Side-chain replacements in a nanobody against a plasmid killer protein

The target is the plasmid maintenance system killer protein from the Terrabacteria group.

Target sequence: MAFERQAYKRLDILEAAPNKEALMQLPSNRFEALSGDRKGQYSIRINNKWRICFNWPDDSPTPFNIEIVDYH

Starting nanobody, numbered sequentially rather than by an antibody scheme: QVQLVESGGGVVQAGGSLRLSCAASGSGSLIETMAWYRQAPGNVRRLVAAIKYSGDSTNYEDSVRGRFTISRDNAENTVSLQMNSLKPEDTAIYYCNVRFLNLVSLRVEESWGQGTQVTVSS

Predicted complex (target, then binder):
């Protein structure tokens, strides 16, 4: 149940954000721009193991391709 | 893999009230956002109201603000729309919508109900 509550909280934060910059302003997000195979994607933290990954190009009003990934 | 069943539609006089309900079923999913959309004849489907898991974050179409109230029961995965002071322009098919995390695919997905008719007569 801890994972479910943490996931809901972070998904709510992602969907409420008006832009990427709002995500960067909340330290608990641990916002990252990704590189390599995920260049153009970003992530925010759920917990020590899991992050939410998504695309959010400047011309999109909302993020898309939202998925949970294992963070290393 | 989330199945939605709407209920509560019908015919009502202007000024009356209706309560729509939508039950979401299916294991292996975390339902983050539940919403109601509506579509009047000849128009596109438009958002009426949305509510997030926490219940603190609600969003309403301007024309329904103050008249409609969205709520959810997280234990039963049910969303409701209390519609008061109904007007003929509220006549539409109302659709339940959910955005959810699929715990198998680990992706955020969307599901729609079949729709329930609301008709407001003058």
């Amino acid at each position: 149940m801890a994972f479910e509550r943490q996931a809901y909280k972070r998904l709510d934060i992602l969907e409420a954000a008006p832009n990427k910059e709002a995500l960067m302003q909340l330290p608990s997000n641990r916002f990252e721009a990704l590189s390599g195979d995920r260049k153009g994607q970003y992530s925010i933290r759920i917990n020590n193991k899991w992050r939410i990954c998504f695309n959010w190009p400047d011309d999109s009003p909302t993020p898309f391709n939202i998925e949970i990934v294992d963070y290393h | 893999q989330v199945q939605l069943v709407e209920s509560g539609g019908g015919v009502v006089q202007a000024g009356g009230s209706l309560r729509l309900s939508c039950a979401a079923s299916g294991s292996g999913s975390l339902i983050e956002t539940m919403a109601w959309y509506r579509q009047a004849p000849g128009n596109v489907r438009r958002l009426v109201a949305a509510i997030k898991y926490s219940g603190d974050s609600t969003n309403y179409e301007d024309s329904v603000r103050g008249r409609f109230t969205i709520s959810r029961d997280n234990a039963e995965n049910t969303v409701s729309l209390q519609m008061n002071s109904l007007k003929p322009e509220d006549t539409a098919i109302y659709y339940c919508n959910v955005r959810f995390l699929n715990l198998v695919s680990l992706r955020v997905e969307e599901s729609w109900g079949q729709g329930t008719q609301v008709t407001v007569s003058s």

No binding was measured, and every structure and outcome here is a computed prediction.

1. Binder Arg107, in CDR3, packs against target Glu67 and forms a salt bridge with it. Is arginine 107 to methionine an improvement on the starting design? Prediction: No, a step backward. The variant has no reliable placement on the target. Methionine keeps a long, flexible chain but drops the charge, which probably matters beside a glutamate.

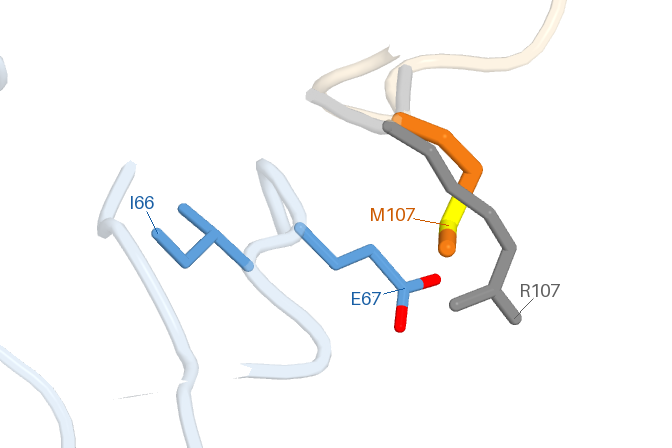
Arginine 107 to methionine beside target Ile66 and Glu67, with the old side chain gray, the new one orange and target residues blue. Dashes in these pictures mark polar contacts in a single prediction; the text goes by what most predictions agree on, which may be fewer bonds.

2. Binder Ser54 grazes target Asp12, Arg99 pairs with target Glu15, and Leu101 rests on target Ile68. Do serine 54 to phenylalanine, arginine 99 to lysine and leucine 101 to arginine weaken the interaction? Prediction: Yes, they weaken it. No trustworthy complex emerges. A charge against nonpolar Ile68 is one plausible cause among the three.

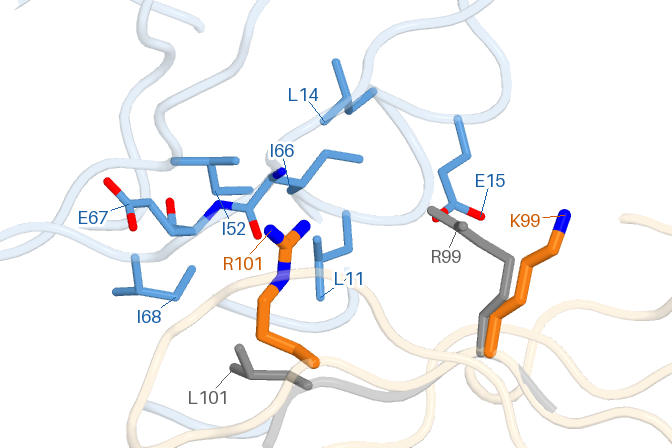
Leucine 101 to arginine and arginine 99 to lysine, overlaid on the earlier pose near target Leu11, Glu15 and Ile68.

3. Binder Tyr53 lies against target Tyr8, Arg99 bridges to target Glu15, and Leu106 meets target Ile68 through both side chain and backbone. Are tyrosine 53 to arginine, arginine 99 to asparagine and leucine 106 to valine harmful or helpful? Prediction: Harmful, apparently. The binding mode is uncertain. Asparagine cannot make the salt bridge, though the other replacements may also contribute.

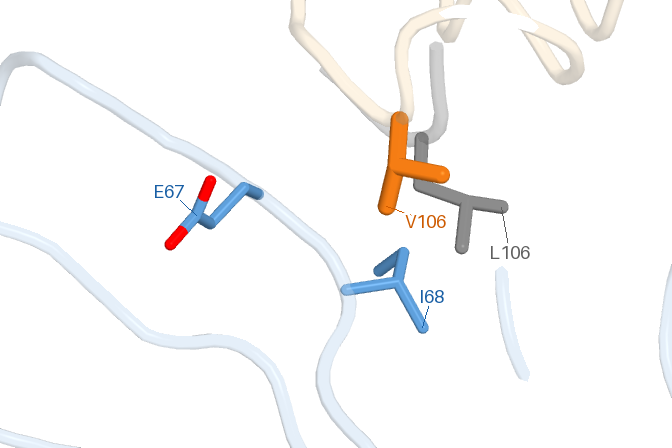
Leucine 106 to valine, overlaid on the earlier pose beside target Glu67 and Ile68.

4. Binder Leu30, in CDR1, touches Glu4 and Tyr8 on a target helix. Is complex formation favoured or disfavoured by leucine 30 to arginine? Prediction: Strongly favoured. Arg30 packs on Tyr8, hydrogen-bonds to it through the backbone and forms a salt bridge with target Asp12. Binder Leu101 also gains contact with Tyr8, while Thr33 loses a hydrogen bond to target Glu15. A long, positive side chain likely suits this aromatic and acidic surface. This variant becomes the running best.

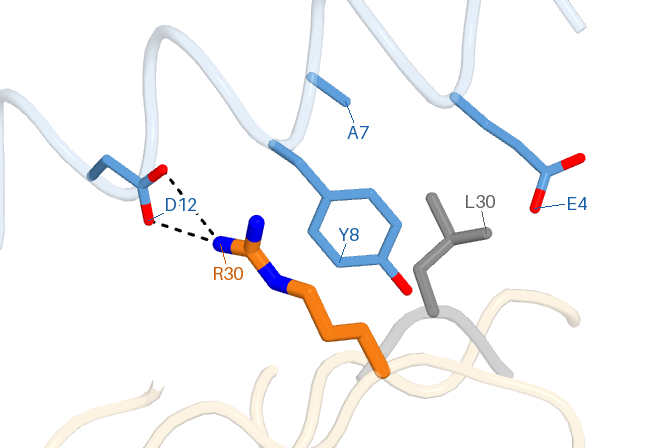
Leucine 30 to arginine with target Glu4, Tyr8 and Asp12.

5. Besides Arg30 at target Tyr8 and Asp12, the binder has Glu32 against target Tyr8 and Leu11, close to the like charges of Asp12 and Glu15. Will the target be bound less tightly after arginine 30 to tyrosine and glutamate 32 to leucine? Prediction: No, more tightly. Tyr30 packs on Tyr8 and hydrogen-bonds to Asp12, Leu32 covers Leu11 and Glu15, and binder Thr33 regains its bond to Glu15. Relief of charge repulsion may help, although neither replacement is tested alone. Both carry forward.

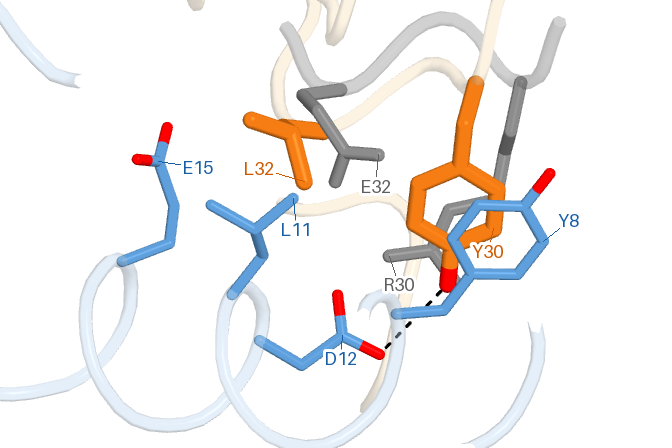
Glutamate 32 to leucine and arginine 30 to tyrosine with target Tyr8, Leu11, Asp12 and Glu15.

6. In CDR3, Leu103 touches target Tyr8, and Leu106 pairs its backbone with target Ile68. Is the variant with leucine 103 to phenylalanine and leucine 106 to phenylalanine worth synthesizing for tighter binding? Prediction: No, it probably binds much worse. Both contacts survive and Phe106 reaches target Trp50, but binder Leu101 leaves Tyr8 and Ser54 leaves target Asp12. The larger rings may disturb their neighbours' fit.

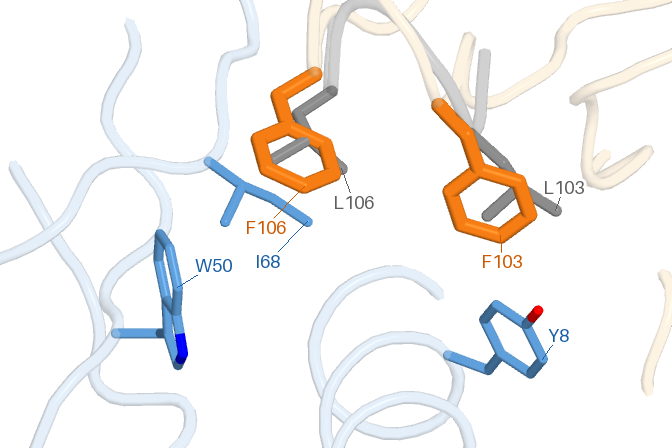
Leucines 103 and 106 to phenylalanine with target Tyr8, Trp50 and Ile68.

7. Binder Val108 packs on target Ile66, and their backbones share a hydrogen bond. Does valine 108 to tyrosine improve on the running best? Prediction: No, a long step backward. Tyr108 keeps that bond and reaches target Leu11 and Glu15, but binder Leu32 and Lys52 lose their packing on Glu15, and Tyr30 its bond to target Asp12. The ring seems to gain its contacts by displacing others.

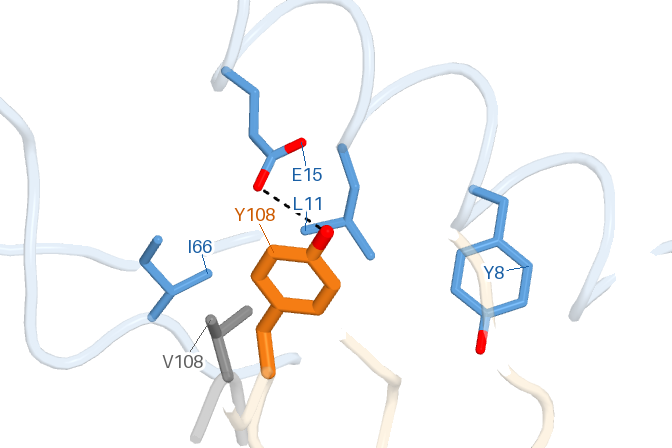
Valine 108 to tyrosine with target Leu11, Glu15 and Ile66.

8. Binder Leu101 touches target Tyr8, Leu11 and Ile68, with Leu103 on Tyr8 and Val108 on target Ile66. Do leucine 101 to glycine, leucine 103 to isoleucine and valine 108 to leucine loosen the interaction? Prediction: Yes, severely. The binder finds no dependable position. Glycine removes a side chain spanning the target's helix and strand, a likely but unisolated cause.

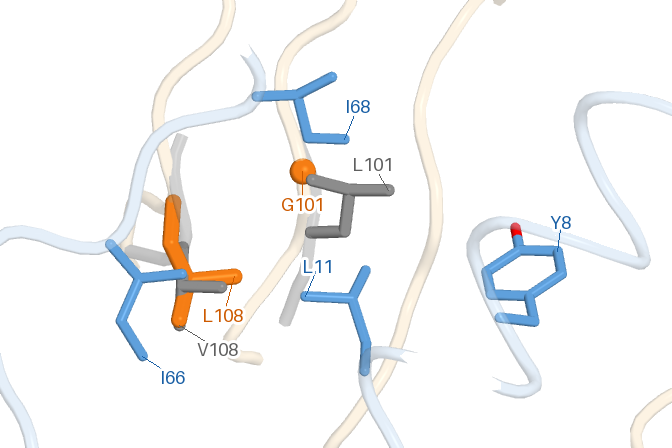
Valine 108 to leucine and leucine 101 to glycine with target Tyr8, Leu11, Ile66 and Ile68.

9. Binder Tyr30 contacts target Tyr8 and Asp12, and Ser54 also leans on Asp12. Do tyrosine 30 to isoleucine and serine 54 to glycine harm or help? Prediction: They appear to harm. Ile30 touches only target Glu4, and the Gly54 backbone bonds to Tyr8. Binder Lys52 picks up Asp12, but several contacts with target Glu15 disappear, which may outweigh that gain.

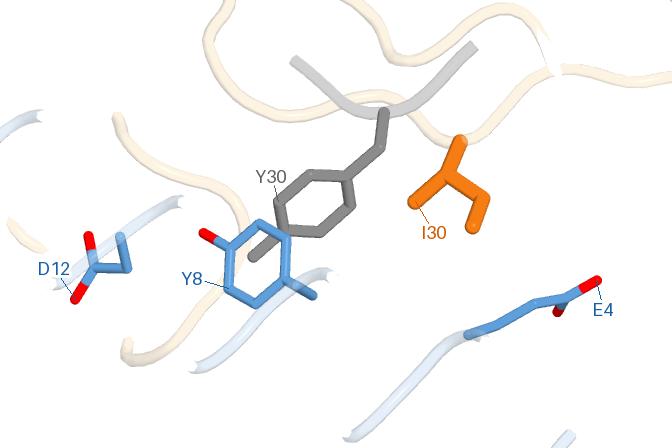
Tyrosine 30 to isoleucine with target Glu4, Tyr8 and Asp12.

10. Binder Leu32 covers target Leu11 and Glu15, while Leu106 and Arg107 run along target Ile68 and Glu67. Do leucine 32 to arginine, leucine 106 to proline and arginine 107 to glutamine favour or disfavour the complex? Prediction: They strongly disfavour it. No convincing arrangement is found. Proline lacks the amide hydrogen often needed for strand pairing and glutamine lacks a charge, so several causes are possible.

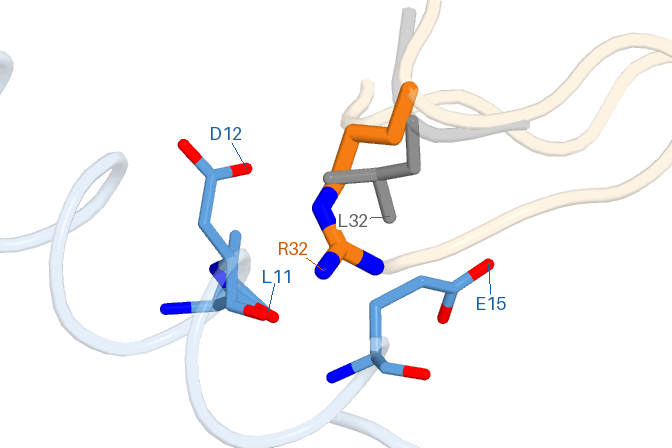
Leucine 32 to arginine, overlaid on the earlier pose near target Leu11, Asp12 and Glu15.

11. In CDR2, Lys52 rests on target Glu15 and Ala16, and Tyr53 now has no consistent partner. Binder Leu103 touches target Tyr8. Is the target held less tightly after lysine 52 to asparagine, tyrosine 53 to arginine and leucine 103 to arginine? Prediction: No, more tightly. Asn52 and Arg53 only brush the target, but Arg103 hydrogen-bonds to Tyr8. Binder Arg99 adds packing on Glu15 and a bond to the backbone of target Pro63. These polar contacts may explain the gain, and all three replacements join the running best.

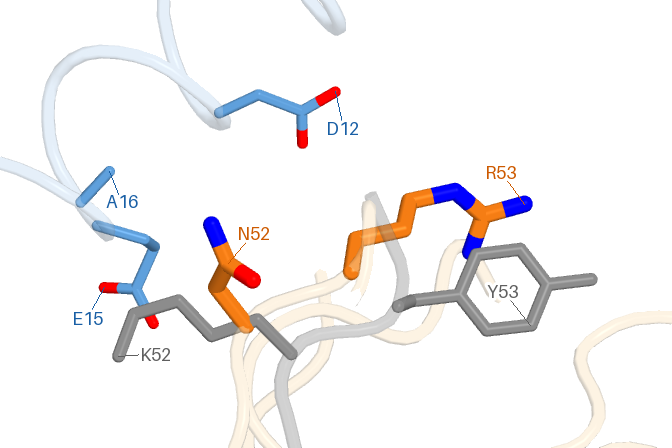
Lysine 52 to asparagine and tyrosine 53 to arginine with target Asp12, Glu15 and Ala16.

12. Binder Tyr30 engages target Tyr8 and Asp12, and Arg99 links target Glu15 and Pro63. Is tyrosine 30 to glycine with arginine 99 to methionine worth making? Prediction: No, it likely binds worse. Gly30 scarcely reaches Tyr8, and Met99 has no lasting contact. A new salt bridge from binder Arg53 to Asp12 seems too little to make up for both.

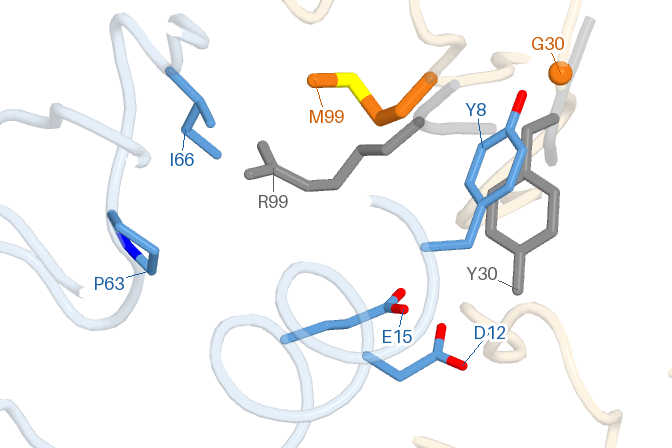
Tyrosine 30 to glycine and arginine 99 to methionine with target Tyr8, Asp12, Glu15 and Pro63.

13. Binder Thr33 hydrogen-bonds to target Glu15, Arg107 pairs with target Glu67, and Val108 sits on target Ile66. Would threonine 33 to leucine, arginine 107 to tyrosine and valine 108 to methionine improve on the running best? Prediction: No, a large setback. The complex cannot be placed reliably. Two glutamates lose their polar partners at once, which could be the reason.

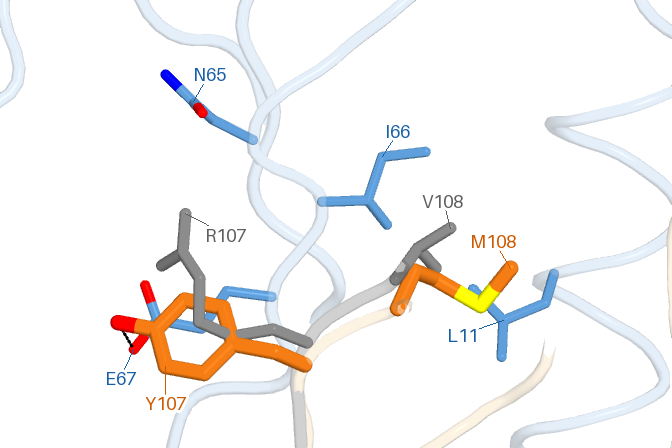
Valine 108 to methionine and arginine 107 to tyrosine with target Leu11, Ile66 and Glu67.

14. Binder Tyr30 packs on target Tyr8 and Asp12 and hydrogen-bonds to the latter. Does tyrosine 30 to leucine, restoring the starting residue, weaken the interaction? Prediction: Yes, greatly. Leu30 keeps only Tyr8, and binder Arg103 loses its bond to that ring's residue. New salt bridges from binder Arg53 and Arg103 do not compensate. Position 30 seems to need the reach and polar tip that tyrosine and arginine share.

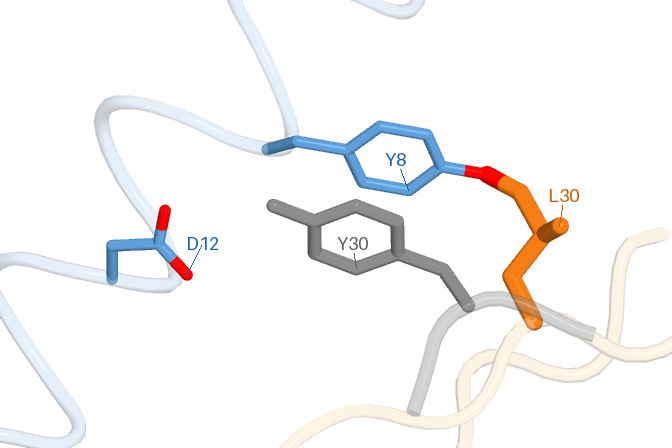
Tyrosine 30 to leucine with target Tyr8 and Asp12.

15. Binder Arg99 holds target Glu15 and Pro63, Arg103 bonds to target Tyr8, and Leu106 pairs with target Ile68. Are arginine 99 to glutamate, arginine 103 to threonine and leucine 106 to lysine harmful or helpful? Prediction: Very harmful, apparently. Lys106 keeps the backbone bond and packs on target Phe3, Trp50 and Ile68. However, Thr103 hardly reaches Tyr8, and Glu99 makes no stable contact, perhaps because Glu15 repels it.

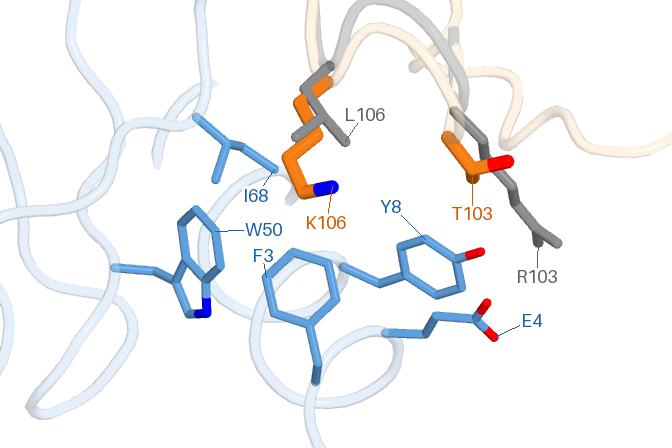
Leucine 106 to lysine and arginine 103 to threonine with target Phe3, Tyr8, Trp50 and Ile68.

16. Binder Tyr30 and Arg103 hydrogen-bond to target Asp12 and Tyr8 respectively, and Val108 lies on target Ile66. Is complex formation favoured by tyrosine 30 to phenylalanine, arginine 103 to phenylalanine and valine 108 to asparagine? Prediction: No, strongly disfavoured. The binder shifts, with both rings packing broadly around target Tyr8 and Leu11 and Asn108 bonding to the Ile66 backbone. Binder Thr33 and Arg99 let go of target Glu15. Extra nonpolar contact seems a poor substitute for the polar links.

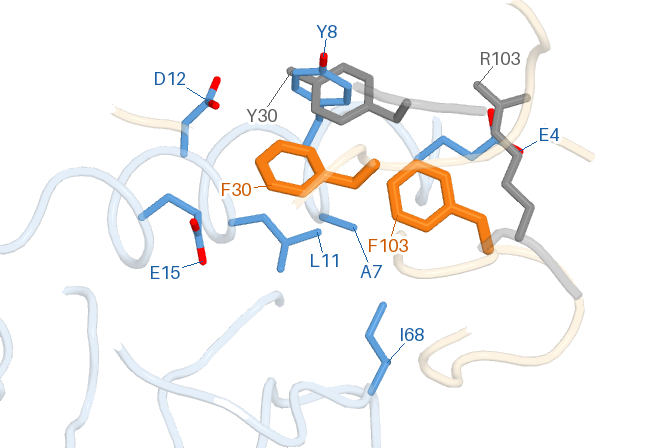
Arginine 103 and tyrosine 30 to phenylalanine with target Tyr8, Leu11, Asp12 and Glu15.

17. Binder Tyr30 meets target Tyr8 and Asp12, Leu32 meets target Glu15, and Val108 meets target Ile66. Will binding be looser after tyrosine 30 to isoleucine, leucine 32 to proline and valine 108 to leucine? Prediction: Yes, looser. The binder moves, leaving Ile30 and Pro32 without regular partners and Leu108 on target Thr62 and Pro63. Losing the Ile66 backbone bond and binder Arg99's bridge to Glu15 probably contributes.

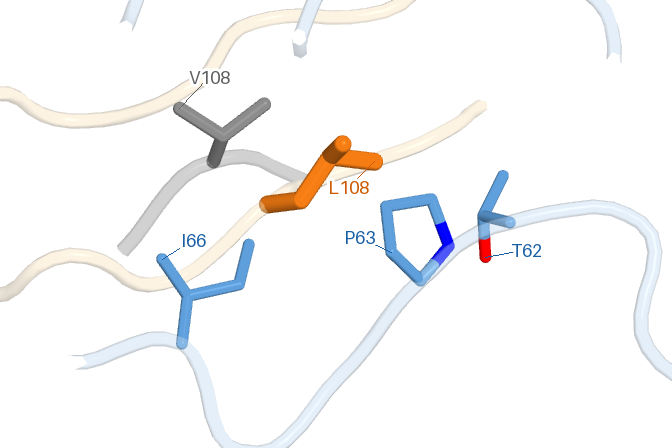
Valine 108 to leucine, with the old binder overlaid on the new pose near target Thr62, Pro63 and Ile66.

18. Binder Ser29 and Glu109 make no persistent target contact, while Arg107 forms its salt bridge with target Glu67. Is the variant with serine 29 to valine, arginine 107 to lysine and glutamate 109 to glycine worth synthesizing? Prediction: Yes, it likely binds more tightly. Lys107 stays against Glu67 without the salt bridge, and Val29 and Gly109 remain out of contact. Binder Asn52 takes over from Tyr30 in bonding to target Asp12. The contacts do not clearly explain the gain, though removing a negative charge may suit this acidic surface. All three replacements are kept.

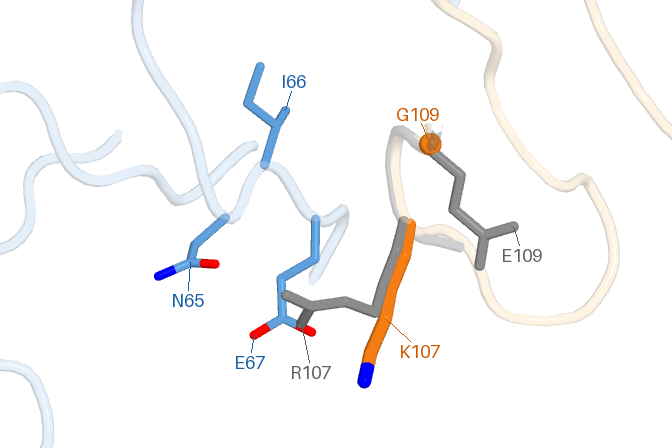
Arginine 107 to lysine and glutamate 109 to glycine with target Asn65, Ile66 and Glu67.

That variant is the best overall, with a confidently modelled interface and far better predicted binding than the starting design.

Final sequence: QVQLVESGGGVVQAGGSLRLSCAASGSGVYILTMAWYRQAPGNVRRLVAAINRSGDSTNYEDSVRGRFTISRDNAENTVSLQMNSLKPEDTAIYYCNVRFLNRVSLKVGESWGQGTQVTVSS

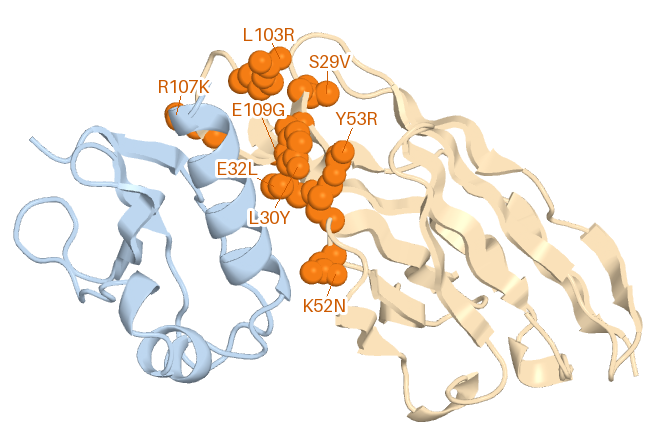
The final complex, with the target pale blue, the binder pale orange and side chains that differ from the start as orange spheres.

What does this target want from a binder? Along its helix, the predictions favour nonpolar packing on Tyr8 and Leu11, supplied by binder Tyr30, Leu32 and Leu101. They also favour hydrogen-bond donors or positive charges for the acids around that patch. Binder Arg103 serves target Glu4 and Tyr8, Asn52 and its CDR2 neighbours serve target Asp12, and Thr33 and Arg99 serve target Glu15.

Along the target's Ile66 to Ile68 stretch, the predictions favour backbone pairing through binder Leu106 and Val108, with a positive residue at 107 facing target Glu67. They argue against a bulky ring at binder position 108, an uncharged residue at 107 and a purely nonpolar one at 30. More tentatively, since these changes come only in combinations, they discourage replacing binder Arg99 or Leu101, adding prolines at the interface, and placing acidic side chains near target Asp12 and Glu15.